Antibody mutations against a C2 domain-containing protein

The starting design is an antibody Fv that sits against a C2 domain-containing protein from Adineta steineri, mainly through its three heavy-chain CDR loops. All structures and binding effects here are inferred by computation, not observed in experiments.

Target sequence: MPTGTLEVIIAEGRRLKDKDTVGQSDPYVEIYLHHKYKQRTTTIQNTNDPVWNERFTFNLHPKDDTIHFDVYDSDVGGKDAIGNGKVKLKHVFDDGKFDDWVKLPAHLGLSNHGDIHVIMTFTPS

Starting design: VH: QVQLQESGPGLVKPSETLSLTCTVSGFSYSGRGWHWVRQAPGKGLEWLGVIYGSGSTPYNTPFTSRLTISVDTSKNQFSLKLSSVTAADTAVYYCARKKMKAFKHWGQGTLVTVSS VL: EIVLTQSPDFQSVTPKEKVTITCRASQSVGSLLHWYQQKPDQSPKLLIKHASTLESGIPSRFSGSGSGTDFTLTINSLEAEDAATYYCQQSFQSPYTFGQGTKLEIK

The two are predicted to dock like this:
């Protein structure tokens, strides 16, 4: 796996809620290559369609192969997940840029938790 | 194994729209860029633009007003439309795909001639 | 826009000789400079990626060097089949650009 830097933009989310939840969410996204070193967006209050446009930088090591996006609703009290997305870094390395909606699959396929628009740029060192 | 094949009319009249399709096999579209590159006869290579999974389409500066790149994921196809063509647009058109930021995968190319 | 300037534009060479082609970028591209070979009526073929990494299946007589703005493609002991046009290309930033090409012919 190549080394270098990964710039990650969390642009926006859409339809970010559990189908069993009434009302709007207070969503934020945690981003990490390894669970020990996470970065997060700000919380956008009272919306299921947040716009963040927030930028994060990660140093890539040879063993890194997947980037994770865990989406939470801070309004539910504590750290309740809306959904978890991930992207294989191979998909970023090949073009050097990734620009897509990352789906947040329902836990065990039970419901749609929306998706987030993620833009990533790989710069090798 | 990724395979790319260009198709479309080989002759286009001046002022009309050049329209080409690239058919892709062996891989999915998600999140990755699909590029168009052209080469006028006897000239060098010119990058035209790219489409990403979000629908974002960065174009090379001279083409921003005339170029449209689009994708049909159900058919594993992406297309090029270049409007208001002149003789200067006569070229071999390639679709291309990157691996590790270099253009590893190329179609065979299709010559489009702009002539009355 | 990053302009890539190759030198020479054309070179006539004898088999078994060493050939050097240069590419100069108008601003730094780090190591994000690639080399392609194109024979008549064929698609470009990736030779060298990231300035110096030989692509799988490419003969070891091809090598690349450089970083920043100055890059070199070297063919050690030229073979007749190496007659082609060679292009450098940067992937540092959009719009992605190619050098004007260097045509090699066999004497």
């Amino acid at each position: 796996m190549p080394t270098g830097t990964l710039e990650v933009i969390i642009a926006e989310g859409r339809r970010l809620k559990d189908k069993d939840t009434v009302g709007q969410s207070d969503p934020y996204v945690e981003i990490y290559l390894h669970h020990k070193y996470k970065q997060r967006t700000t919380t956008i209050q009272n919306t299921n369609d947040p716009v963040w446009n927030e930028r994060f930088t990660f140093n890539l090591h040879p063993k890194d192969d997947t980037i994770h996006f865990d989406v939470y609703d801070s309004d539910v009290g504590g750290k309740d997940a809306i959904g978890n997305g991930k992207v294989k870094l191979k998909h970023v390395f090949d073009d050097g840029k990734f620009d897509d909606w990352v789906k947040l699959p329902a836990h065990l396929g039970l419901s749609n938790h929306g998706d987030i628009h993620v833009i990533m740029t790989f710069t090798p060192s | 194994q990724v395979q790319l094949q260009e198709s479309g009319p080989g002759l286009v009249k001046p002022s009309e729209t050049l329209s080409l399709t690239c058919t892709v096999s062996g891989f999915s579209y998600s999140g990755r860029g699909w590029h168009w590159v052209r080469q006028a006869p006897g000239k060098g290579l010119e990058w035209l633009g790219v489409i990403y999974g979000s629908g974002s389409t960065p174009y090379n500066t001279p083409f921003t007003s005339r170029l449209t790149i689009s994708v049909d994921t159900s058919k594993n196809q992406f297309s090029l439309k270049l409007s208001s063509v002149t003789a200067a647009d006569t070229a071999v058109y390639y679709c291309a795909r990157k691996k590790m930021k270099a253009f590893k995968h190329w179609g065979q190319g299709t010559l489009v001639t702009v002539s009355s | 826009e990053i302009v890539l300037t190759q030198s020479p534009d054309f070179q006539s060479v004898t088999p078994k000789e060493k050939v050097t082609i240069t590419c100069r970028a108008s601003q730094s591209v780090g190591s994000l400079l690639h080399w392609y070979q194109q024979k008549p009526d064929q698609s470009p073929k990736l030779l060298i990626k990231h300035a110096s990494t030989l692509e799988s299946g490419i003969p070891s007589r091809f090598s690349g060097s450089g970083s920043g703005t100055d890059f070199t493609l070297t063919i050690n002991s030229l073979e007749a089949e190496d007659a082609a046009t060679y292009y450098c290309q940067q992937s540092f930033q959009s719009p992605y650009t190619f050098g004007q090409g260097t045509k090699l012919e066999i004497k």

Numbering is sequential along each chain. CDR-H1 and CDR-H2 meet the target strand carrying Asp99 and Asp100, while CDR-H3 lies against the target's helical Phe93, Asp94 and Asp95. Each step mutates the template, the best design so far.

Heavy-chain Gly53 makes a backbone-to-backbone hydrogen bond with target Asp99. Does Gly53 to Glu reduce affinity for the target? Yes, predicted affinity falls sharply, and the mutation is dropped. No reliable binding pose emerges. The new carboxylate is probably repelled by target Asp99 and Asp100.

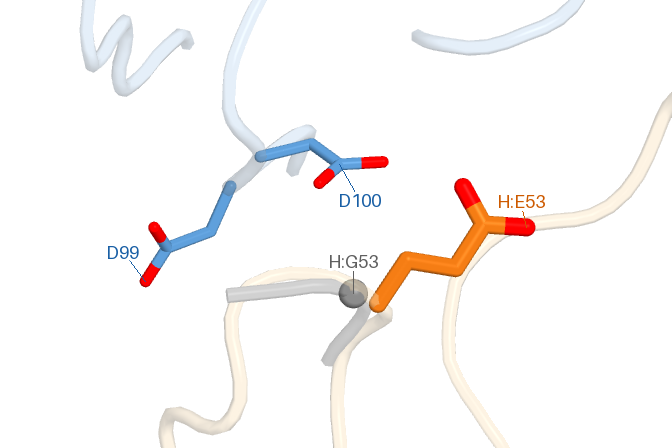
Heavy-chain Gly53 to Glu is laid onto the template's pose near target Asp99 and Asp100, with the old residue gray, the new orange and the target blue. These views use one predicted model apiece and draw its polar contacts as dashes; the text counts only contacts that most of the models share.

Consider heavy-chain Gly53 to Tyr, Lys98 to Thr and Met100 to Lys together. Gly53 bonds to target Asp99, Lys98 rests on target Asp95, and Met100 contacts target Pro2 and Phe93 while pairing backbones with target Asp94. Which binds more tightly, variant or template? The template does, by a wide predicted margin, and it stays. The variant cannot be placed with confidence. Crowding at position 53 or lost nonpolar contact at 100 could be responsible, but no mutation is isolated.

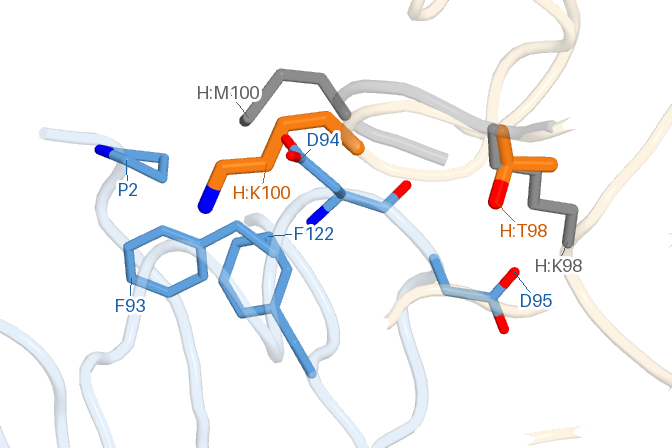
Heavy-chain Met100 to Lys and Lys98 to Thr are laid onto the template's pose near target Pro2, Phe93, Asp94 and Asp95.

Heavy-chain Gly33 only grazes target Asp95, and heavy-chain Gly53 holds the backbone of target Asp99. Does Gly33 to His with Gly53 to Asn improve recognition? No, predicted recognition is about the same, so the template is kept. His33 lies against target Asp95, Asn53 hydrogen-bonds to target Asp100, and heavy-chain Ser54 and Ser56 add contacts. However, heavy-chain Gly31 loses its bonds to the target strand, which may cancel the gains.

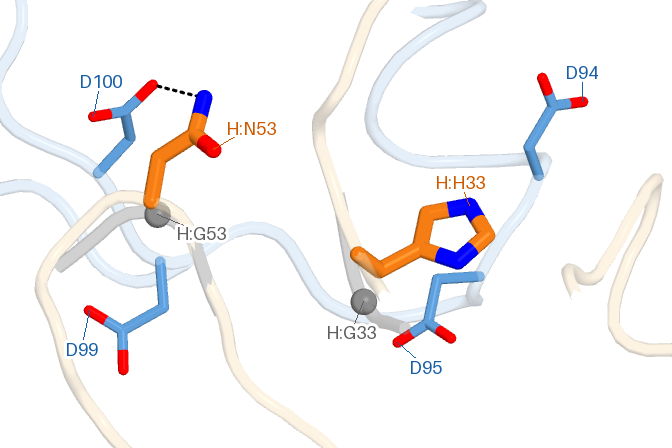
Heavy-chain Gly53 to Asn and Gly33 to His appear with target Asp94, Asp95, Asp99 and Asp100.

Suppose heavy-chain Lys99 to Pro and Met100 to Asp are present, along with light-chain Ser94 to Glu. Lys99 brushes target Asp94, Met100 engages target Pro2, Phe93 and Asp94, and Ser94 has no steady contact. Would this be a poorer binder? Yes, a far poorer one is predicted, and it is set aside. Its pose is uncertain. Proline may distort CDR-H3, and added negative charge seems ill suited to this acidic site.

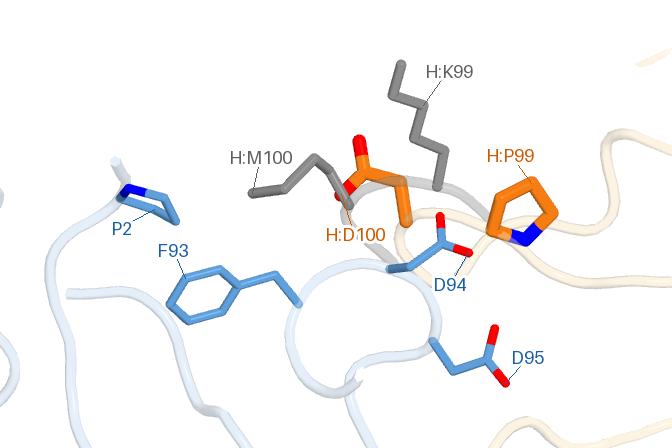
Heavy-chain Met100 to Asp and Lys99 to Pro appear with target Pro2, Phe93, Asp94 and Asp95.

Heavy-chain Tyr52 hydrogen-bonds to target Asp95 and lies against target Lys97 and Asp99. What is the likely effect of Tyr52 to Asn? A large loss in binding is predicted, so tyrosine stays. No convincing complex forms in the model. Asparagine is probably too short to keep the hydrogen bond or replace the ring's broad contact.

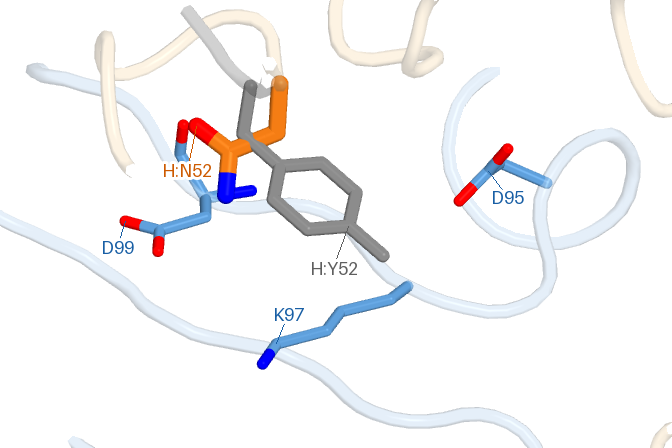
Heavy-chain Tyr52 to Asn is laid onto the template's pose near target Asp95, Lys97 and Asp99.

Heavy-chain Ser30 hydrogen-bonds to target Asp100. Does Ser30 to Arg give a better, worse or equivalent binder? An equivalent one is predicted, and the template stands. Arg30 bonds instead to the backbone of target Lys86, and heavy-chain Arg97 gains a salt bridge with target Asp94. The exchange appears roughly even.

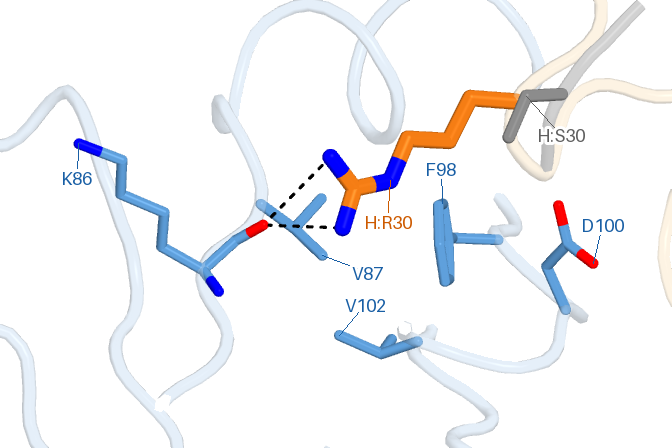
Heavy-chain Ser30 to Arg appears with target Lys86, Phe98 and Asp100.

While heavy-chain Ser30 bonds to target Asp100, heavy-chain Ser54 bonds to target Asp99 through backbone and side chain and touches target His117. Does Ser30 to Gly with Ser54 to Arg reduce affinity? Yes, computed affinity drops steeply, and neither is kept. There is no dependable pose. Despite its favorable charge, arginine may not fit where the small serine does, though the glycine could also contribute.

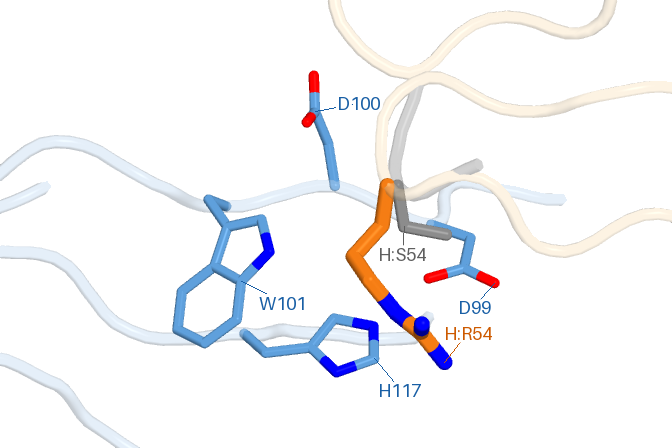
Heavy-chain Ser54 to Arg appears with target Asp99, Asp100, Trp101 and His117.

Heavy-chain Lys98 rests on target Asp95, and heavy-chain Lys99 skims target Asp94. Which binds more tightly, the template or a variant with Lys98 to Met and Lys99 to Ile? The variant is predicted to, and it becomes the template. Met98 and Ile99 lie against target Asp95 and Asp94, respectively. Heavy-chain Gly33 and Tyr52 gain contacts with target Asp95, and heavy-chain Arg97 forms a salt bridge with target Asp94, although heavy-chain Lys101 loses its bond to target Phe122. Together, the uncharged side chains may ease repulsion within a very basic loop and let it seat better.

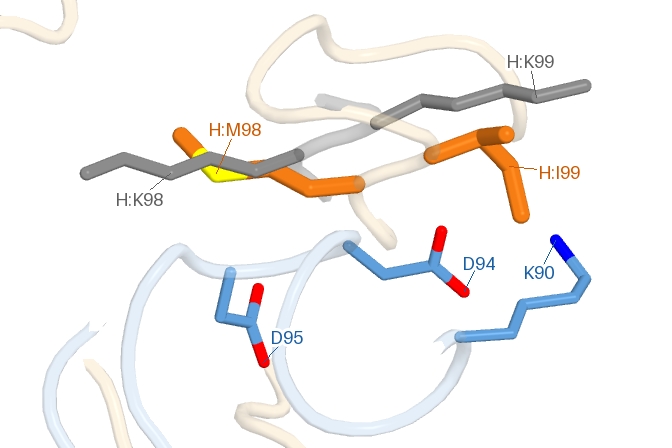
Heavy-chain Lys98 to Met and Lys99 to Ile appear with target Lys90, Asp94 and Asp95.

Heavy-chain Gly33 now bonds through its backbone to target Asp95, and heavy-chain Ile99 leans on target Asp94. Does Gly33 to Arg with Ile99 to Leu improve recognition? No, predicted recognition worsens greatly, and both are discarded. The variant has no well-defined pose. Histidine is tolerated at position 33 in an earlier combination, so arginine's length may be the problem, but leucine cannot be cleared.

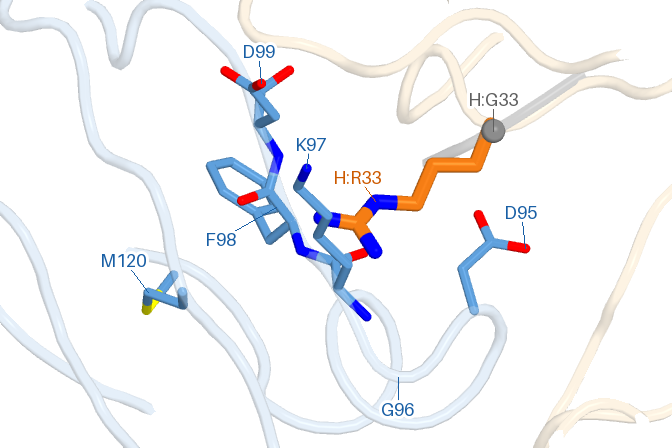
Heavy-chain Gly33 to Arg is laid onto the template's pose near target Asp95 through Asp99.

Suppose heavy-chain Ile99 to Tyr alone alters the side chain lying against target Asp94. Would the binder become poorer? No, it is predicted to be about as good, and isoleucine remains. Tyr99 only brushes target Lys90 and Asp94, suggesting that close contact here is not essential.

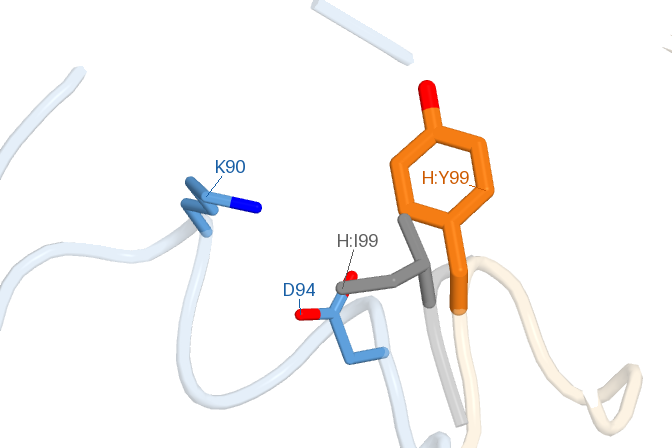
Heavy-chain Ile99 to Tyr appears with target Lys90 and Asp94.

In this template, heavy-chain Ser30 makes only glancing contact with target His91, Phe98 and Asp100. What is the likely effect of Ser30 to Gln? No real change in binding is expected, so serine stays. Gln30 settles against target Phe98, but heavy-chain His35 and Met98 lose contact with target Asp95, perhaps offsetting that gain.

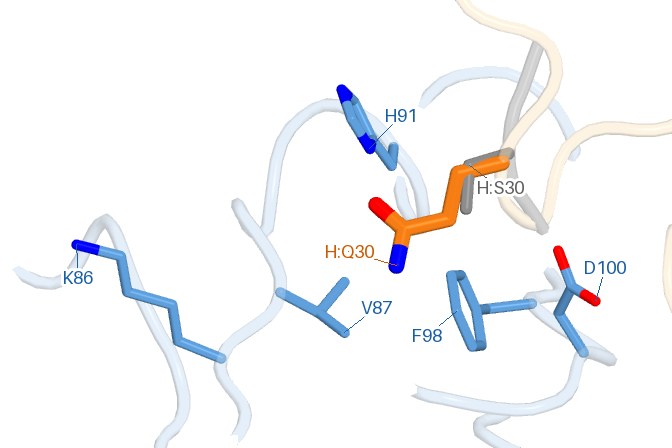
Heavy-chain Ser30 to Gln appears with target His91, Phe98 and Asp100.

Consider heavy-chain Gly31 to Val, Gly53 to His and Met98 to Tyr. Both glycines pair backbones with target Asp99, Gly31 also bonds to target Asp100, and Met98 contacts target Asp95. Is this binder better, worse or equivalent? It is predicted to be much worse, and the template holds. No trustworthy pose is found. The larger side chains may keep the loops off the target, though their effects cannot be separated.

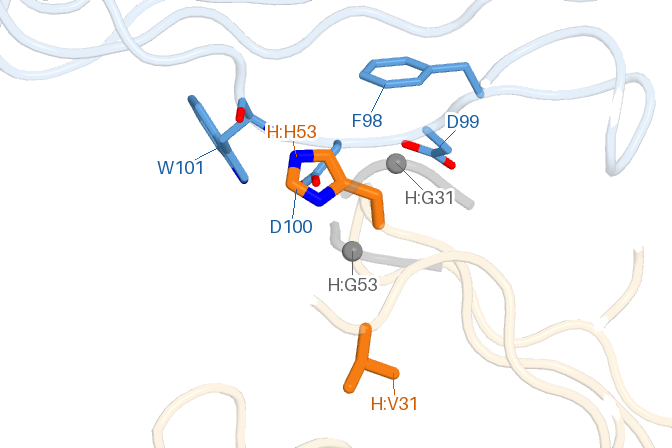
Heavy-chain Gly31 to Val and Gly53 to His are laid onto the template's pose near target Phe98 through Trp101.

Heavy-chain Pro58 has no lasting contact with the target. Does Pro58 to Asp reduce affinity? No, it raises predicted affinity and joins the template. Asp58 makes no steady contact either, and heavy-chain Lys101 loses contact with target Gly96. The contacts do not explain this gain.

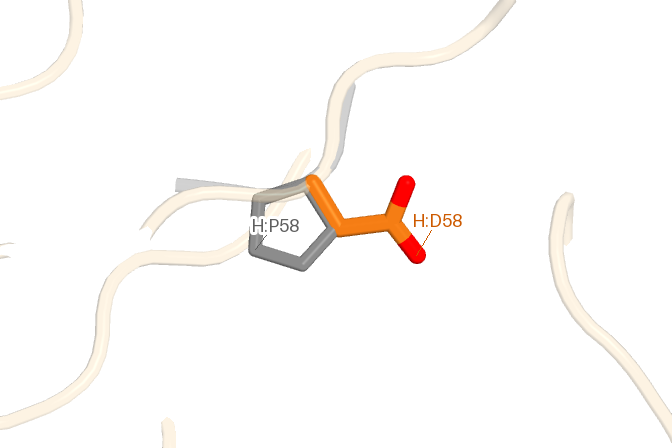
Heavy-chain Pro58 to Asp appears with no target residue close enough to draw.

Heavy-chain Arg32 touches target His91 and now forms a salt bridge with target Asp94. Heavy-chain Ile99 rests on that aspartate, while heavy-chain Lys101 bonds to its backbone and touches target Asp95. Which binds more tightly, the template or a variant with Arg32 to His, Ile99 to Gln and Lys101 to Met? The prediction favors the variant, and all three are kept. His32 stays against target His91, Gln99 grazes target Asp94, and Met101 keeps the backbone bond while contacting target Gly96 and Pro124. Heavy-chain Gly31 trades its bond with target Asp99 for one with target His91, heavy-chain Ser54 and Ser56 gain bonds to target Asp99, and heavy-chain Met100 leaves target Phe93. Nonpolar contact between methionine and proline may help, but this step cannot assign credit.

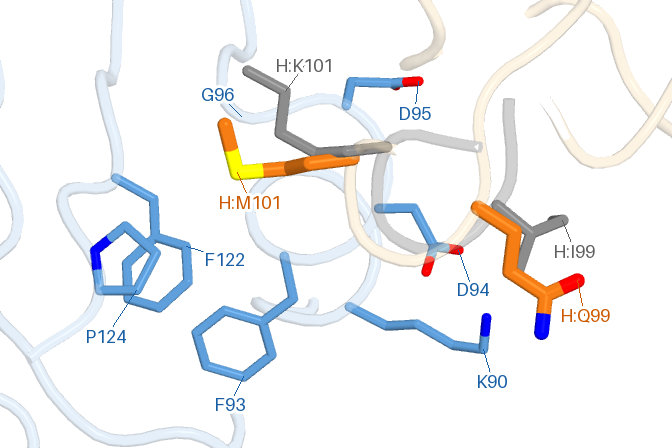
Heavy-chain Lys101 to Met and Ile99 to Gln appear with target Asp94, Asp95, Gly96 and Pro124.

This design is the best overall, predicted to bind far better than the start. It differs by heavy-chain His32, Asp58, Met98, Gln99 and Met101, and its interface is modelled with confidence.

Final design: VH: QVQLQESGPGLVKPSETLSLTCTVSGFSYSGHGWHWVRQAPGKGLEWLGVIYGSGSTDYNTPFTSRLTISVDTSKNQFSLKLSSVTAADTAVYYCARMQMMAFKHWGQGTLVTVSS VL: EIVLTQSPDFQSVTPKEKVTITCRASQSVGSLLHWYQQKPDQSPKLLIKHASTLESGIPSRFSGSGSGTDFTLTINSLEAEDAATYYCQQSFQSPYTFGQGTKLEIK

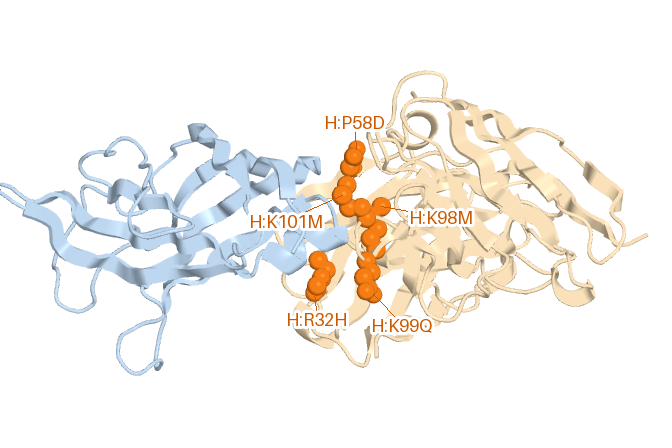
The whole final complex shows the target in pale blue, the binder in pale orange and the side chains that differ from the start as orange spheres.

The predictions favor a binder that holds this target through backbone hydrogen bonds: heavy-chain Gly53 and Ser54 to target Asp99, heavy-chain Met100 and Met101 to target Asp94, heavy-chain Gly33 to target Asp95, and heavy-chain Gly31 to target His91 and Asp100. Small residues are the safest choice at heavy-chain 31, 33, 53 and 54, although His33 with Asn53 is tolerated.

Among side chains, they favor heavy-chain Tyr52 against target Lys97 and Asp99, heavy-chain Arg97 paired with target Asp94, and methionines at heavy-chain 98, 100 and 101, with light-chain Leu32 resting on target Pro124. Aspartate at heavy-chain 58 helps for unclear reasons, and heavy-chain 30 and 99 accept some variety. The predictions argue against Asn at heavy-chain 52 and Glu at 53 and, less certainly, against Arg at 33 or 54, Pro at 99 and a charge at 100. Acidic as the site is, close fit appears to matter more than abundant positive charge.